The starting design is a nanobody that lays its CDR2 along a strand of a DUF2867 domain-containing protein from Flavobacteriaceae, while CDR1 and CDR3 rest against a neighboring helix.

Target: MKVKLEDTPDTSGIKHALSKVDFKDTFSTTNHVHSLDTIMTMIFGTMPRWVMYLMDLRNALVKRLGLETVNPRDFDEQTKIGDENAFFKIYSREKNEIVLGADDKHLNFRVSIYNSNAPKHNIKVTTLVEYNNLLGKVYMGVIKPFHVLVVKHMVKQAYHIEKNLI

Starting nanobody: QVQLQESGGGLVQPGGSLRLSCAASGDVSSILVIGWYRQSPGKQRELVATINKFGYAIHVYSVKGRFTISRENAKNAWYLQMNSLKPEDTGVYYCHAYARGNRFSWGQGTQVTVSS

The two are predicted to dock like this:
Amino acid sequence: MKVKLEDTPDTSGIKHALSKVDFKDTFSTTNHVHSLDTIMTMIFGTMPRWVMYLMDLRNALVKRLGLETVNPRDFDEQTKIGDENAFFKIYSREKNEIVLGADDKHLNFRVSIYNSNAPKHNIKVTTLVEYNNLLGKVYMGVIKPFHVLVVKHMVKQAYHIEKNLI
Amino acid sequence: QVQLQESGGGLVQPGGSLRLSCAASGDVSSILVIGWYRQSPGKQRELVATINKFGYAIHVYSVKGRFTISRENAKNAWYLQMNSLKPEDTGVYYCHAYARGNRFSWGQGTQVTVSS
């Protein structure tokens, strides 16, 4: 299979990604050709239009249902409407692991992209979530099925087998 | 295939600003992601920021307050606005494109020097 669900690896980046981990999953694929920065670009850049539609629908539902009871004075002063489009940061970069993510009022998340150097399924993409309040937990519970669909598709786009023999 | 041309580099004092430009030609509609990389003296080329075709961006280490990636679709151009520049930002900045069919392109690079 191009993408496989796995147990989360024990890496330095994952260990230090969040102070508390309330949710985690790991999907793996095979790529021995590209650097981690390139693999991150492939995952990020191949987001299909149906994923964008789902994200727009999810945001509209969250707004209408009032699941986000953010104080009106701050969706967080750091996260203004214009800043929502620059929502991922790289928190650490090591030879075999990149950790990126974002924080908001209701939950913090990290994504670890780790190269184990194994012959197959060497690229391990781990999602880690920390809930900051009950609304963050409820929100994550609502979006979890969409998360699984989206992440599997995006990790699949990082799959690459080099056709050059030797 | 996509061709990329960077411009806007130069010498600037600490605390100053520069705006780098990346102009794309060729099969521009195939571009999925544009990224800015930099190579400091004696180091490997590293990612600074990316933006995908939907306008979603990633920035390296808290550069959101200093560096901003953007695009101008009418000109097939992408920009890296660099504010509050520090000497450690010195290096050659490269535009990089990831396109459909797992195709990648690099520009030639533009030098940025931050010194007093």
């Amino acid at each position: 299979m191009k993408v496989k669900l796995e147990d989360t690896p024990d890496t330095s980046g994952i260990k230090h990604a969040l102070s508390k981990v309330d949710f985690k999953d790991t999907f793996s694929t095979t790529n021995h050709v590209h650097s981690l920065d390139t693999i991150m670009t492939m995952i990020f850049g191949t987001m299909p239009r149906w994923v964008m539609y789902l994200m727009d629908l999810r945001n509209a539902l969250v707004k209408r249902l009032g699941l986000e009871t953010v104080n009106p004075r701050d969706f967080d002063e750091q996260t203004k409407i214009g800043d929502e489009n620059a929502f991922f940061k790289i928190y650490s970069r090591e030879k075999n692991e990149i950790v990126l993510g974002a924080d908001d009022k209701h939950l913090n998340f990290r994504v670890s992209i780790y190269n184990s150097n194994a012959p197959k399924h060497n690229i391990k993409v781990t999602t880690l979530v920390e809930y900051n309040n009950l609304l963050g937990k409820v929100y994550m519970g609502v979006i979890k099925p969409f998360h699984v669909l989206v992440v599997k598709h995006m990790v699949k786009q990082a799959y690459h087998i080099e056709k050059n023999l030797i | 295939q996509v061709q990329l041309q960077e411009s806007g580099g130069g010498l600037v004092q600490p605390g100053g600003s520069l705006r780098l430009s990346c102009a794309a030609s060729g099969d521009v509609s195939s571009i999925l992601v544009i990224g800015w990389y930099r190579q400091s003296p004696g180091k490997q080329r590293e990612l600074v920021a990316t933006i995908n075709k939907f306008g979603y961006a990633i920035h390296v280490y808290s550069v959101k307050g200093r560096f901003t990636i953007s695009r101008e679709n009418a000109k097939n151009a992408w920009y890296l606005q660099m504010n509050s520049l520090k000497p450690e930002d010195t290096g050659v900045y490269y535009c990089h494109a990831y396109a459909r069919g797992n195709r990648f392109s690099w520009g030639q690079g533009t030098q940025v020097t931050v010194s007093s």

All structures and changes in binding described here are computed predictions, unconfirmed by experiment. Numbering is sequential along each chain rather than by an antibody scheme. Each round edits the template, the best nanobody so far.

## Round 1: Position 52

Q: In CDR2, Asn52 touches target Phe44 and hydrogen-bonds to its backbone. What does Asn52→Trp do?

A: It is predicted to impair binding and is dropped. No reliable pose emerges, but the bulky ring probably cannot reproduce the small amide's hydrogen bond.

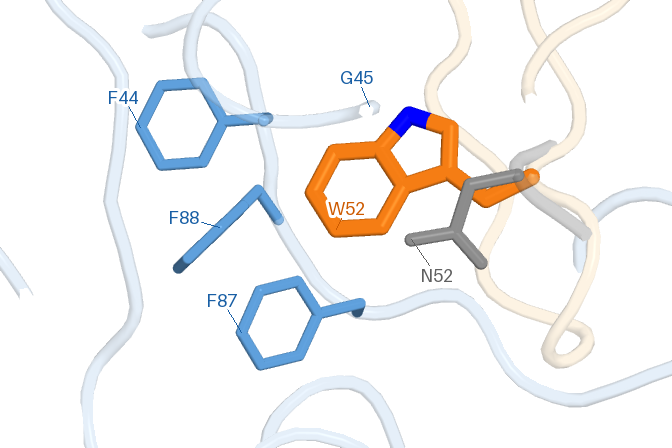
Asn52→Trp near target Phe44 and Gly45, with the old side chain gray, the new one orange and target residues blue. Each close-up shows one of several predicted models, with close polar atoms joined by dashes; only those that persist from model to model count as bonds in the text.

## Round 2: Positions 50, 98 and 102

Q: CDR2's Thr50 grazes target Thr41 and Phe44. In CDR3, Tyr98 lies against target Thr41, Met42 and Thr46, and Asn102 brushes Met42 and His160. How does Thr50→Ile/Tyr98→Arg/Asn102→Met fare?

A: The set is predicted to destabilize the complex severely, so the template stays. The pose is uncertain. Replacing an aromatic ring with a charge may contribute, though no edit is isolated.

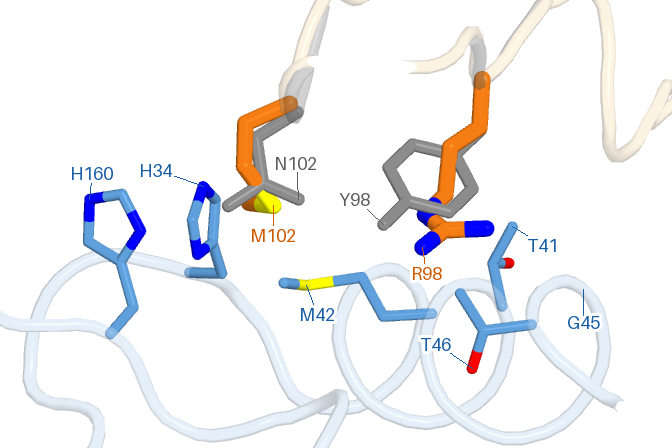
Tyr98→Arg/Asn102→Met, overlaid on the earlier pose, near target Thr41, Met42 and His160.

## Round 3: Position 32

Q: Leu32 in CDR1 only skims target Gly45 and Thr46. Does Leu32→Val matter?

A: It is predicted to be harmful and is discarded. There is no dependable pose, and such faint original contacts do not explain the loss.

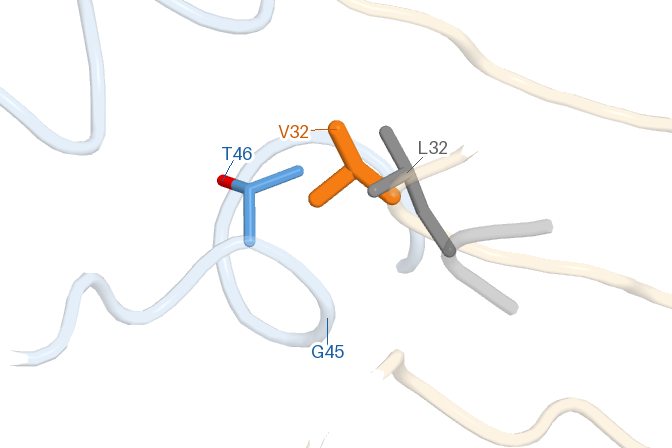
Leu32→Val beside target Gly45 and Thr46.

## Round 4: Position 102

Q: Asn102 just reaches target Met42 and His160. What comes of Asn102→Gln?

A: The edit is predicted to improve binding and enters the template. In a shifted pose, Gln102 rests on target Met42 and hydrogen-bonds to His160 and the backbones of Gln157 and Tyr159. The extra methylene probably brings the amide within range of these partners.

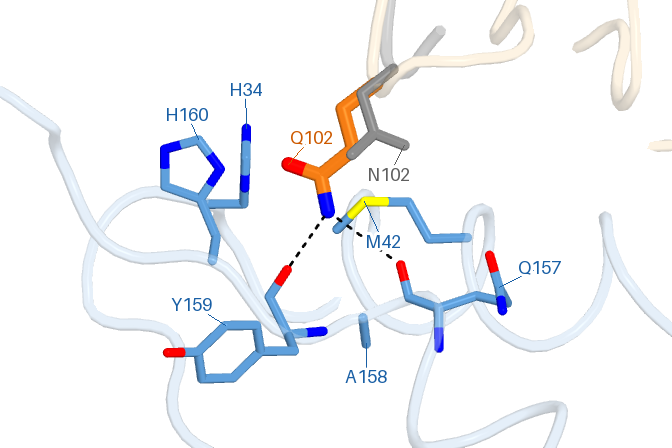
Asn102→Gln among target Met42, Gln157, Tyr159 and His160.

## Round 5: Position 55

Q: Gly55 in CDR2 lightly touches target Asn85. What happens with Gly55→Pro?

A: It is predicted to be harmless but brings no gain, so glycine stays. The pose shifts, proline finds no lasting contact, and binder Tyr56 leaves target Met52. The loop seems to tolerate a stiffer backbone here.

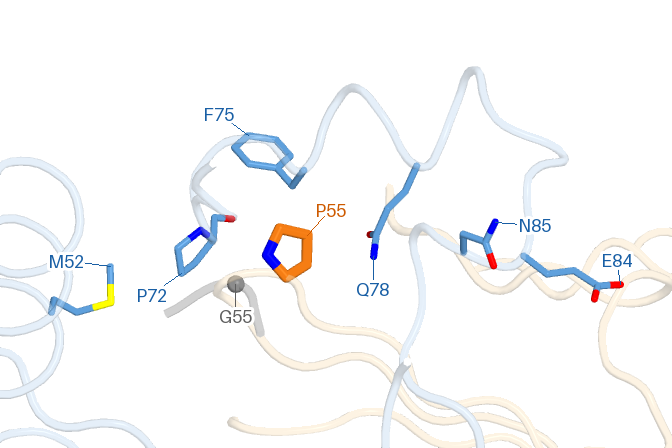
Gly55→Pro near target Glu84 and Asn85.

## Round 6: Positions 52, 54 and 57

Q: Within CDR2, Asn52 bonds to the backbone of target Phe44, Phe54 covers target Met47, Arg49 and Met52, and Ala57 pairs backbones with target Phe88. What follows from Asn52→Asp/Phe54→Thr/Ala57→Val?

A: The combination is predicted to impair binding greatly and is dropped. No trustworthy pose results. Aspartate's side chain cannot donate a hydrogen bond and threonine covers less surface, so either could contribute.

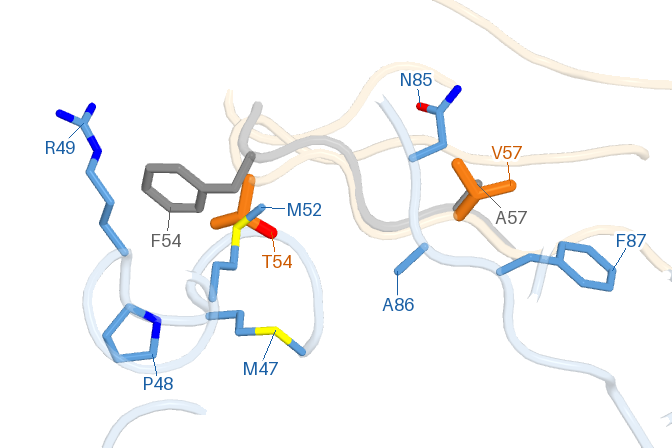
Phe54→Thr/Ala57→Val, overlaid on the earlier pose, near target Met47, Arg49, Met52 and Phe87.

## Round 7: Position 56

Q: Tyr56 in CDR2 leans on target Met47 and Met52. What does removing its hydroxyl through Tyr56→Phe do?

A: This is predicted to stabilize the complex and is carried forward. Phe56 nestles among target Phe44, Met47 and Phe88, a nonpolar pocket that probably suits a bare ring better. Elsewhere, binder Tyr61 meets target Lys89, binder Lys64 nears that same positive charge, and binder Val60 loses target Ile90.

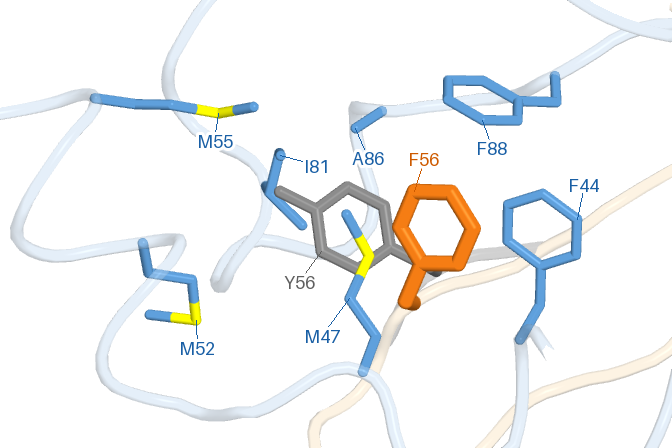
Tyr56→Phe among target Phe44, Met47, Met52 and Phe88.

## Round 8: Position 50

Q: Thr50 makes only glancing contact with target Thr41. How does Thr50→Glu turn out?

A: It is predicted to be very harmful, and threonine remains. The pose is unresolved, but a longer, negative side chain might crowd the helix or repel target Asp37.

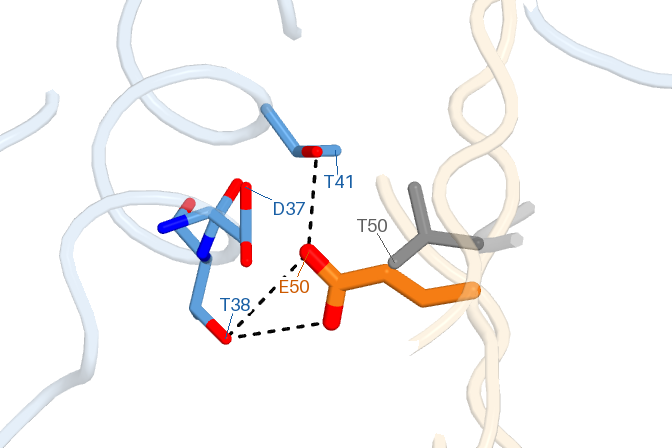
Thr50→Glu near target Asp37, Thr38 and Thr41.

## Round 9: Position 55

Q: Gly55 now brushes target Glu84. What about Gly55→His?

A: Predicted binding is about the same, and the template stands. Histidine also merely brushes Glu84, apparently adding little to the interface.

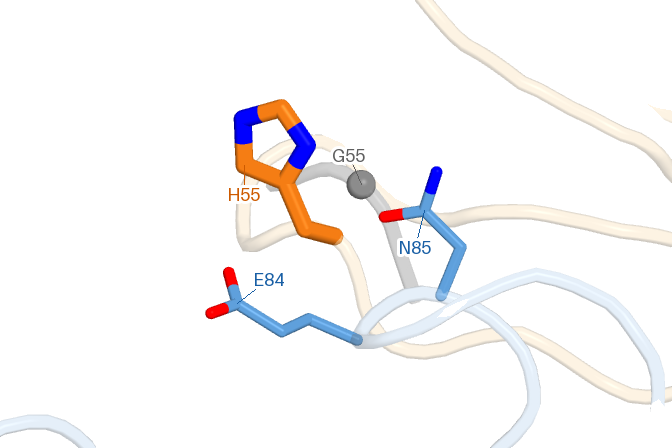
Gly55→His beside target Glu84 and Asn85.

## Round 10: Position 98

Q: Tyr98 sits on Thr41 and Met42 of the target helix. What is the effect of Tyr98→Ile?

A: It is predicted to destabilize the complex strongly and is rejected. Isoleucine touches the same residues, and binder Leu47 and Ala57 even gain backbone hydrogen bonds, so the contacts do not explain the result. Perhaps a broad ring fits this surface better than a short, branched chain.

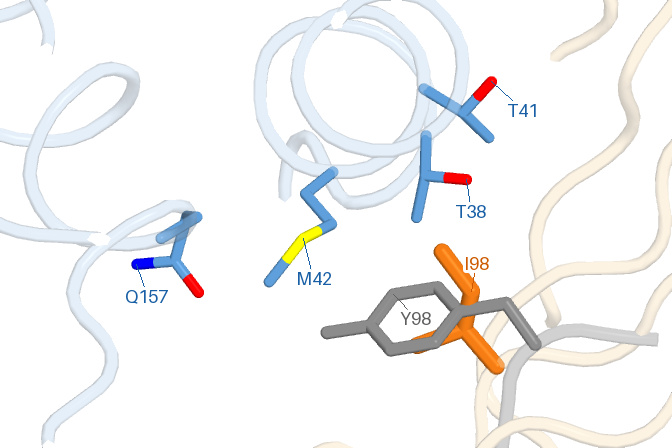
Tyr98→Ile against target Thr41 and Met42.

## Round 11: Positions 50, 51 and 55

Q: Thr50 skims target Thr41, its CDR2 neighbor Ile51 has no stable target partner, and Gly55 grazes target Glu84. How does Thr50→Ser/Ile51→Thr/Gly55→Tyr fare?

A: Together they are predicted to impair binding severely, and none is kept. In a shifted pose, Ser50 and Thr51 hold no target contact, Tyr55 reaches target Ile81, and binder Phe54 gains target Met52. Trimming positions 50 and 51 might undermine CDR2's shape, but the causes cannot be separated.

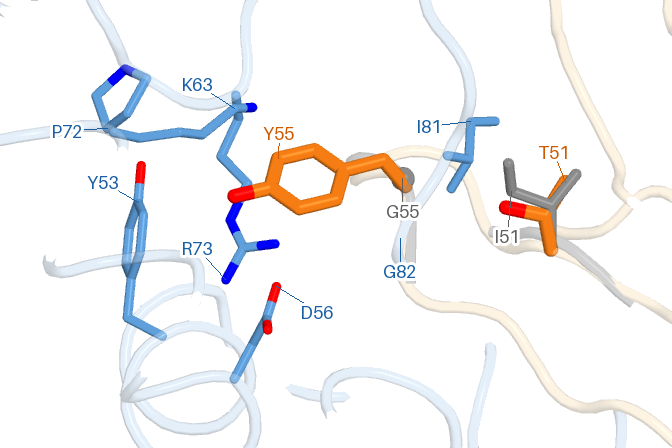
Ile51→Thr/Gly55→Tyr near target Ile81 and Gly82, with the old binder overlaid on the new pose.

## Round 12: Position 59

Q: His59 in CDR2 touches target Phe87 and pairs backbones with Phe88. What does His59→Val bring?

A: It is predicted to be helpful and joins the template. Val59 keeps both contacts and adds a backbone hydrogen bond with target Ile90. Binder Ala57 also bonds to target Ala86, and binder Val60 regains Ile90. Valine favors extended strands, which probably steadies the pairing between the chains.

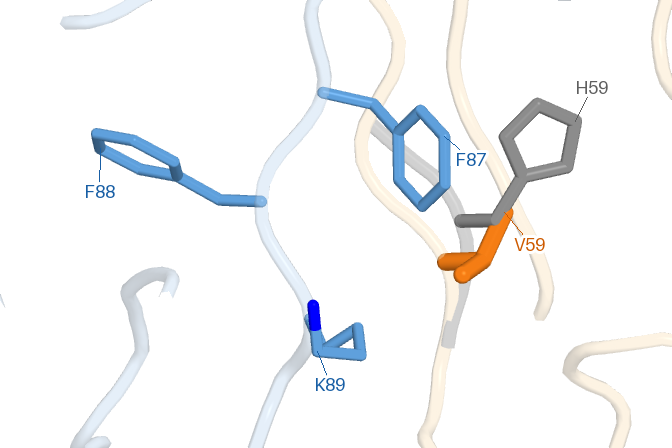
His59→Val alongside target Phe87, Phe88 and Lys89.

## Round 13: Positions 33, 54 and 102

Q: CDR1's Val33 rests on target Thr41 and Gly45, and Phe54 on target Met47 and Arg49. Gln102 engages target Met42, Gln157, Tyr159 and His160. What results from Val33→Ala/Phe54→Tyr/Gln102→Asn?

A: The set is predicted to be harmless overall but is not adopted. Ala33 loosens its contacts, Tyr54 lies on target Arg49 and Met52, and Asn102 keeps only the His160 bond. In the binder framework, Tyr37 and Leu47 gain contacts with target Asp37, and Glu46 with target Arg93. These gains may offset the losses at position 102.

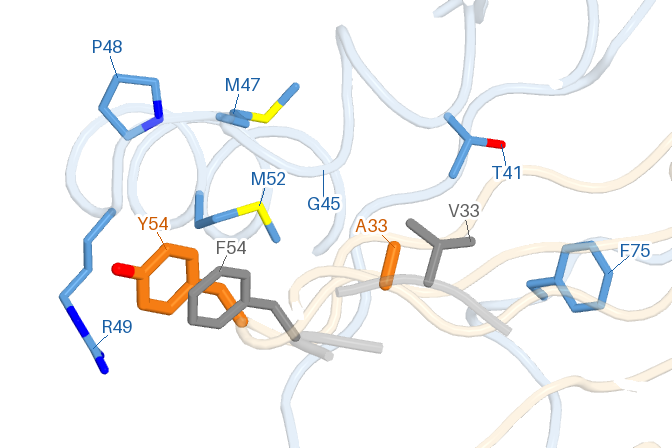
Val33→Ala/Phe54→Tyr near target Thr41, Gly45, Arg49 and Met52.

## Round 14: Positions 33, 54 and 57

Q: Val33 and Phe54 start from the same contacts, while Ala57 pairs backbones with target Ala86 and Phe88. What does Val33→Ala/Phe54→Tyr/Ala57→Lys do?

A: This trio is predicted to improve binding and becomes the template. Ala33, Tyr54 and the framework behave as in round 13. Lys57 rests against target Ala86 and pairs backbones with Phe87 and Phe88. A smaller residue 33 may let the framework settle closer, but the advantage over round 13 could come from Lys57, the retained Gln102 or both.

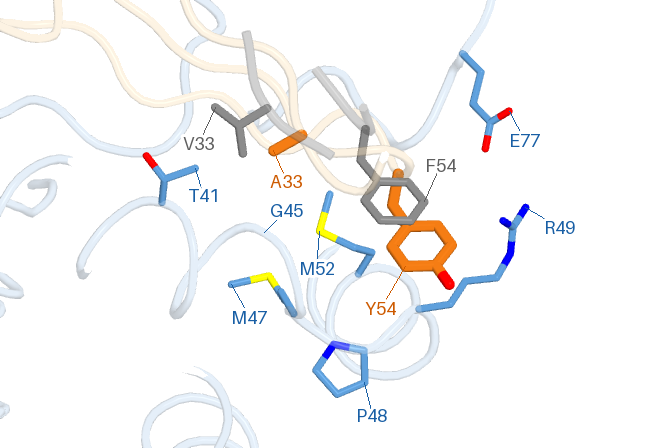
Val33→Ala/Phe54→Tyr with target Thr41, Gly45, Met47, Arg49 and Met52.

## Round 15: Position 54

Q: Tyr54 spans target Arg49 and Met52. How does Tyr54→Asn compare?

A: It is predicted to leave binding much as it is, so tyrosine stays. Asn54 touches target Arg49 and hydrogen-bonds to the Met47 backbone, while binder Tyr98 loses target Thr46. The new bond plausibly compensates for lost packing.

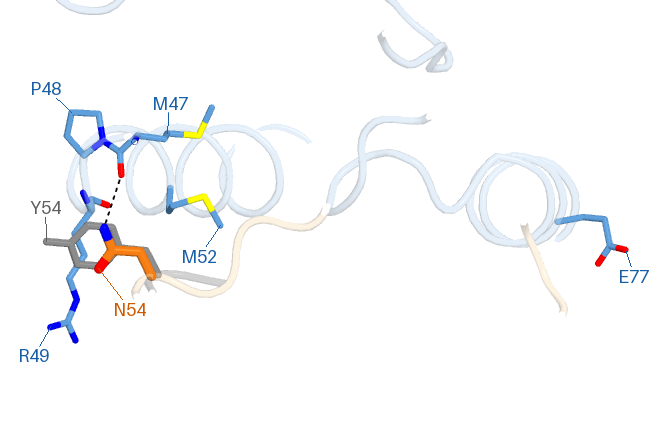
Tyr54→Asn near target Met47, Arg49 and Met52.

## What this target wants

The best design comes from round 14 and is predicted to bind far better than the start, with a confidently modelled interface. It carries Val33→Ala/Phe54→Tyr/Tyr56→Phe/Ala57→Lys/His59→Val/Asn102→Gln.

Final nanobody: QVQLQESGGGLVQPGGSLRLSCAASGDVSSILAIGWYRQSPGKQRELVATINKYGFKIVVYSVKGRFTISRENAKNAWYLQMNSLKPEDTGVYYCHAYARGQRFSWGQGTQVTVSS

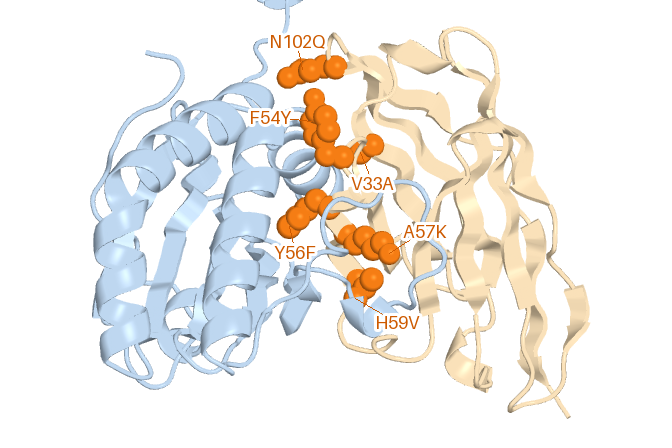
The final complex, with the target pale blue, the binder pale orange and side chains that differ from the start as orange spheres.

The predictions favor a binder whose residues 57 to 61 pair with the target backbone from Phe87 to Ile90, with a strand-forming valine at 59. Beside this pairing, nonpolar Phe56 and Ile58 fill the patch around target Phe44 and Phe88. Aromatic Tyr98 and Phe104 cover the target helix near Met42, and the framework meets target Asp37 and Arg93. Amides of suitable length supply hydrogen bonds: asparagine at 52, and glutamine at 102 to reach the backbone near target His160.

Binder position 54 accepts either a ring or a small amide, and 55 tolerates proline or histidine without benefit. The predictions argue against a bulky ring at 52, a negative charge at 50, shortening Leu32 to valine and giving up the ring at 98.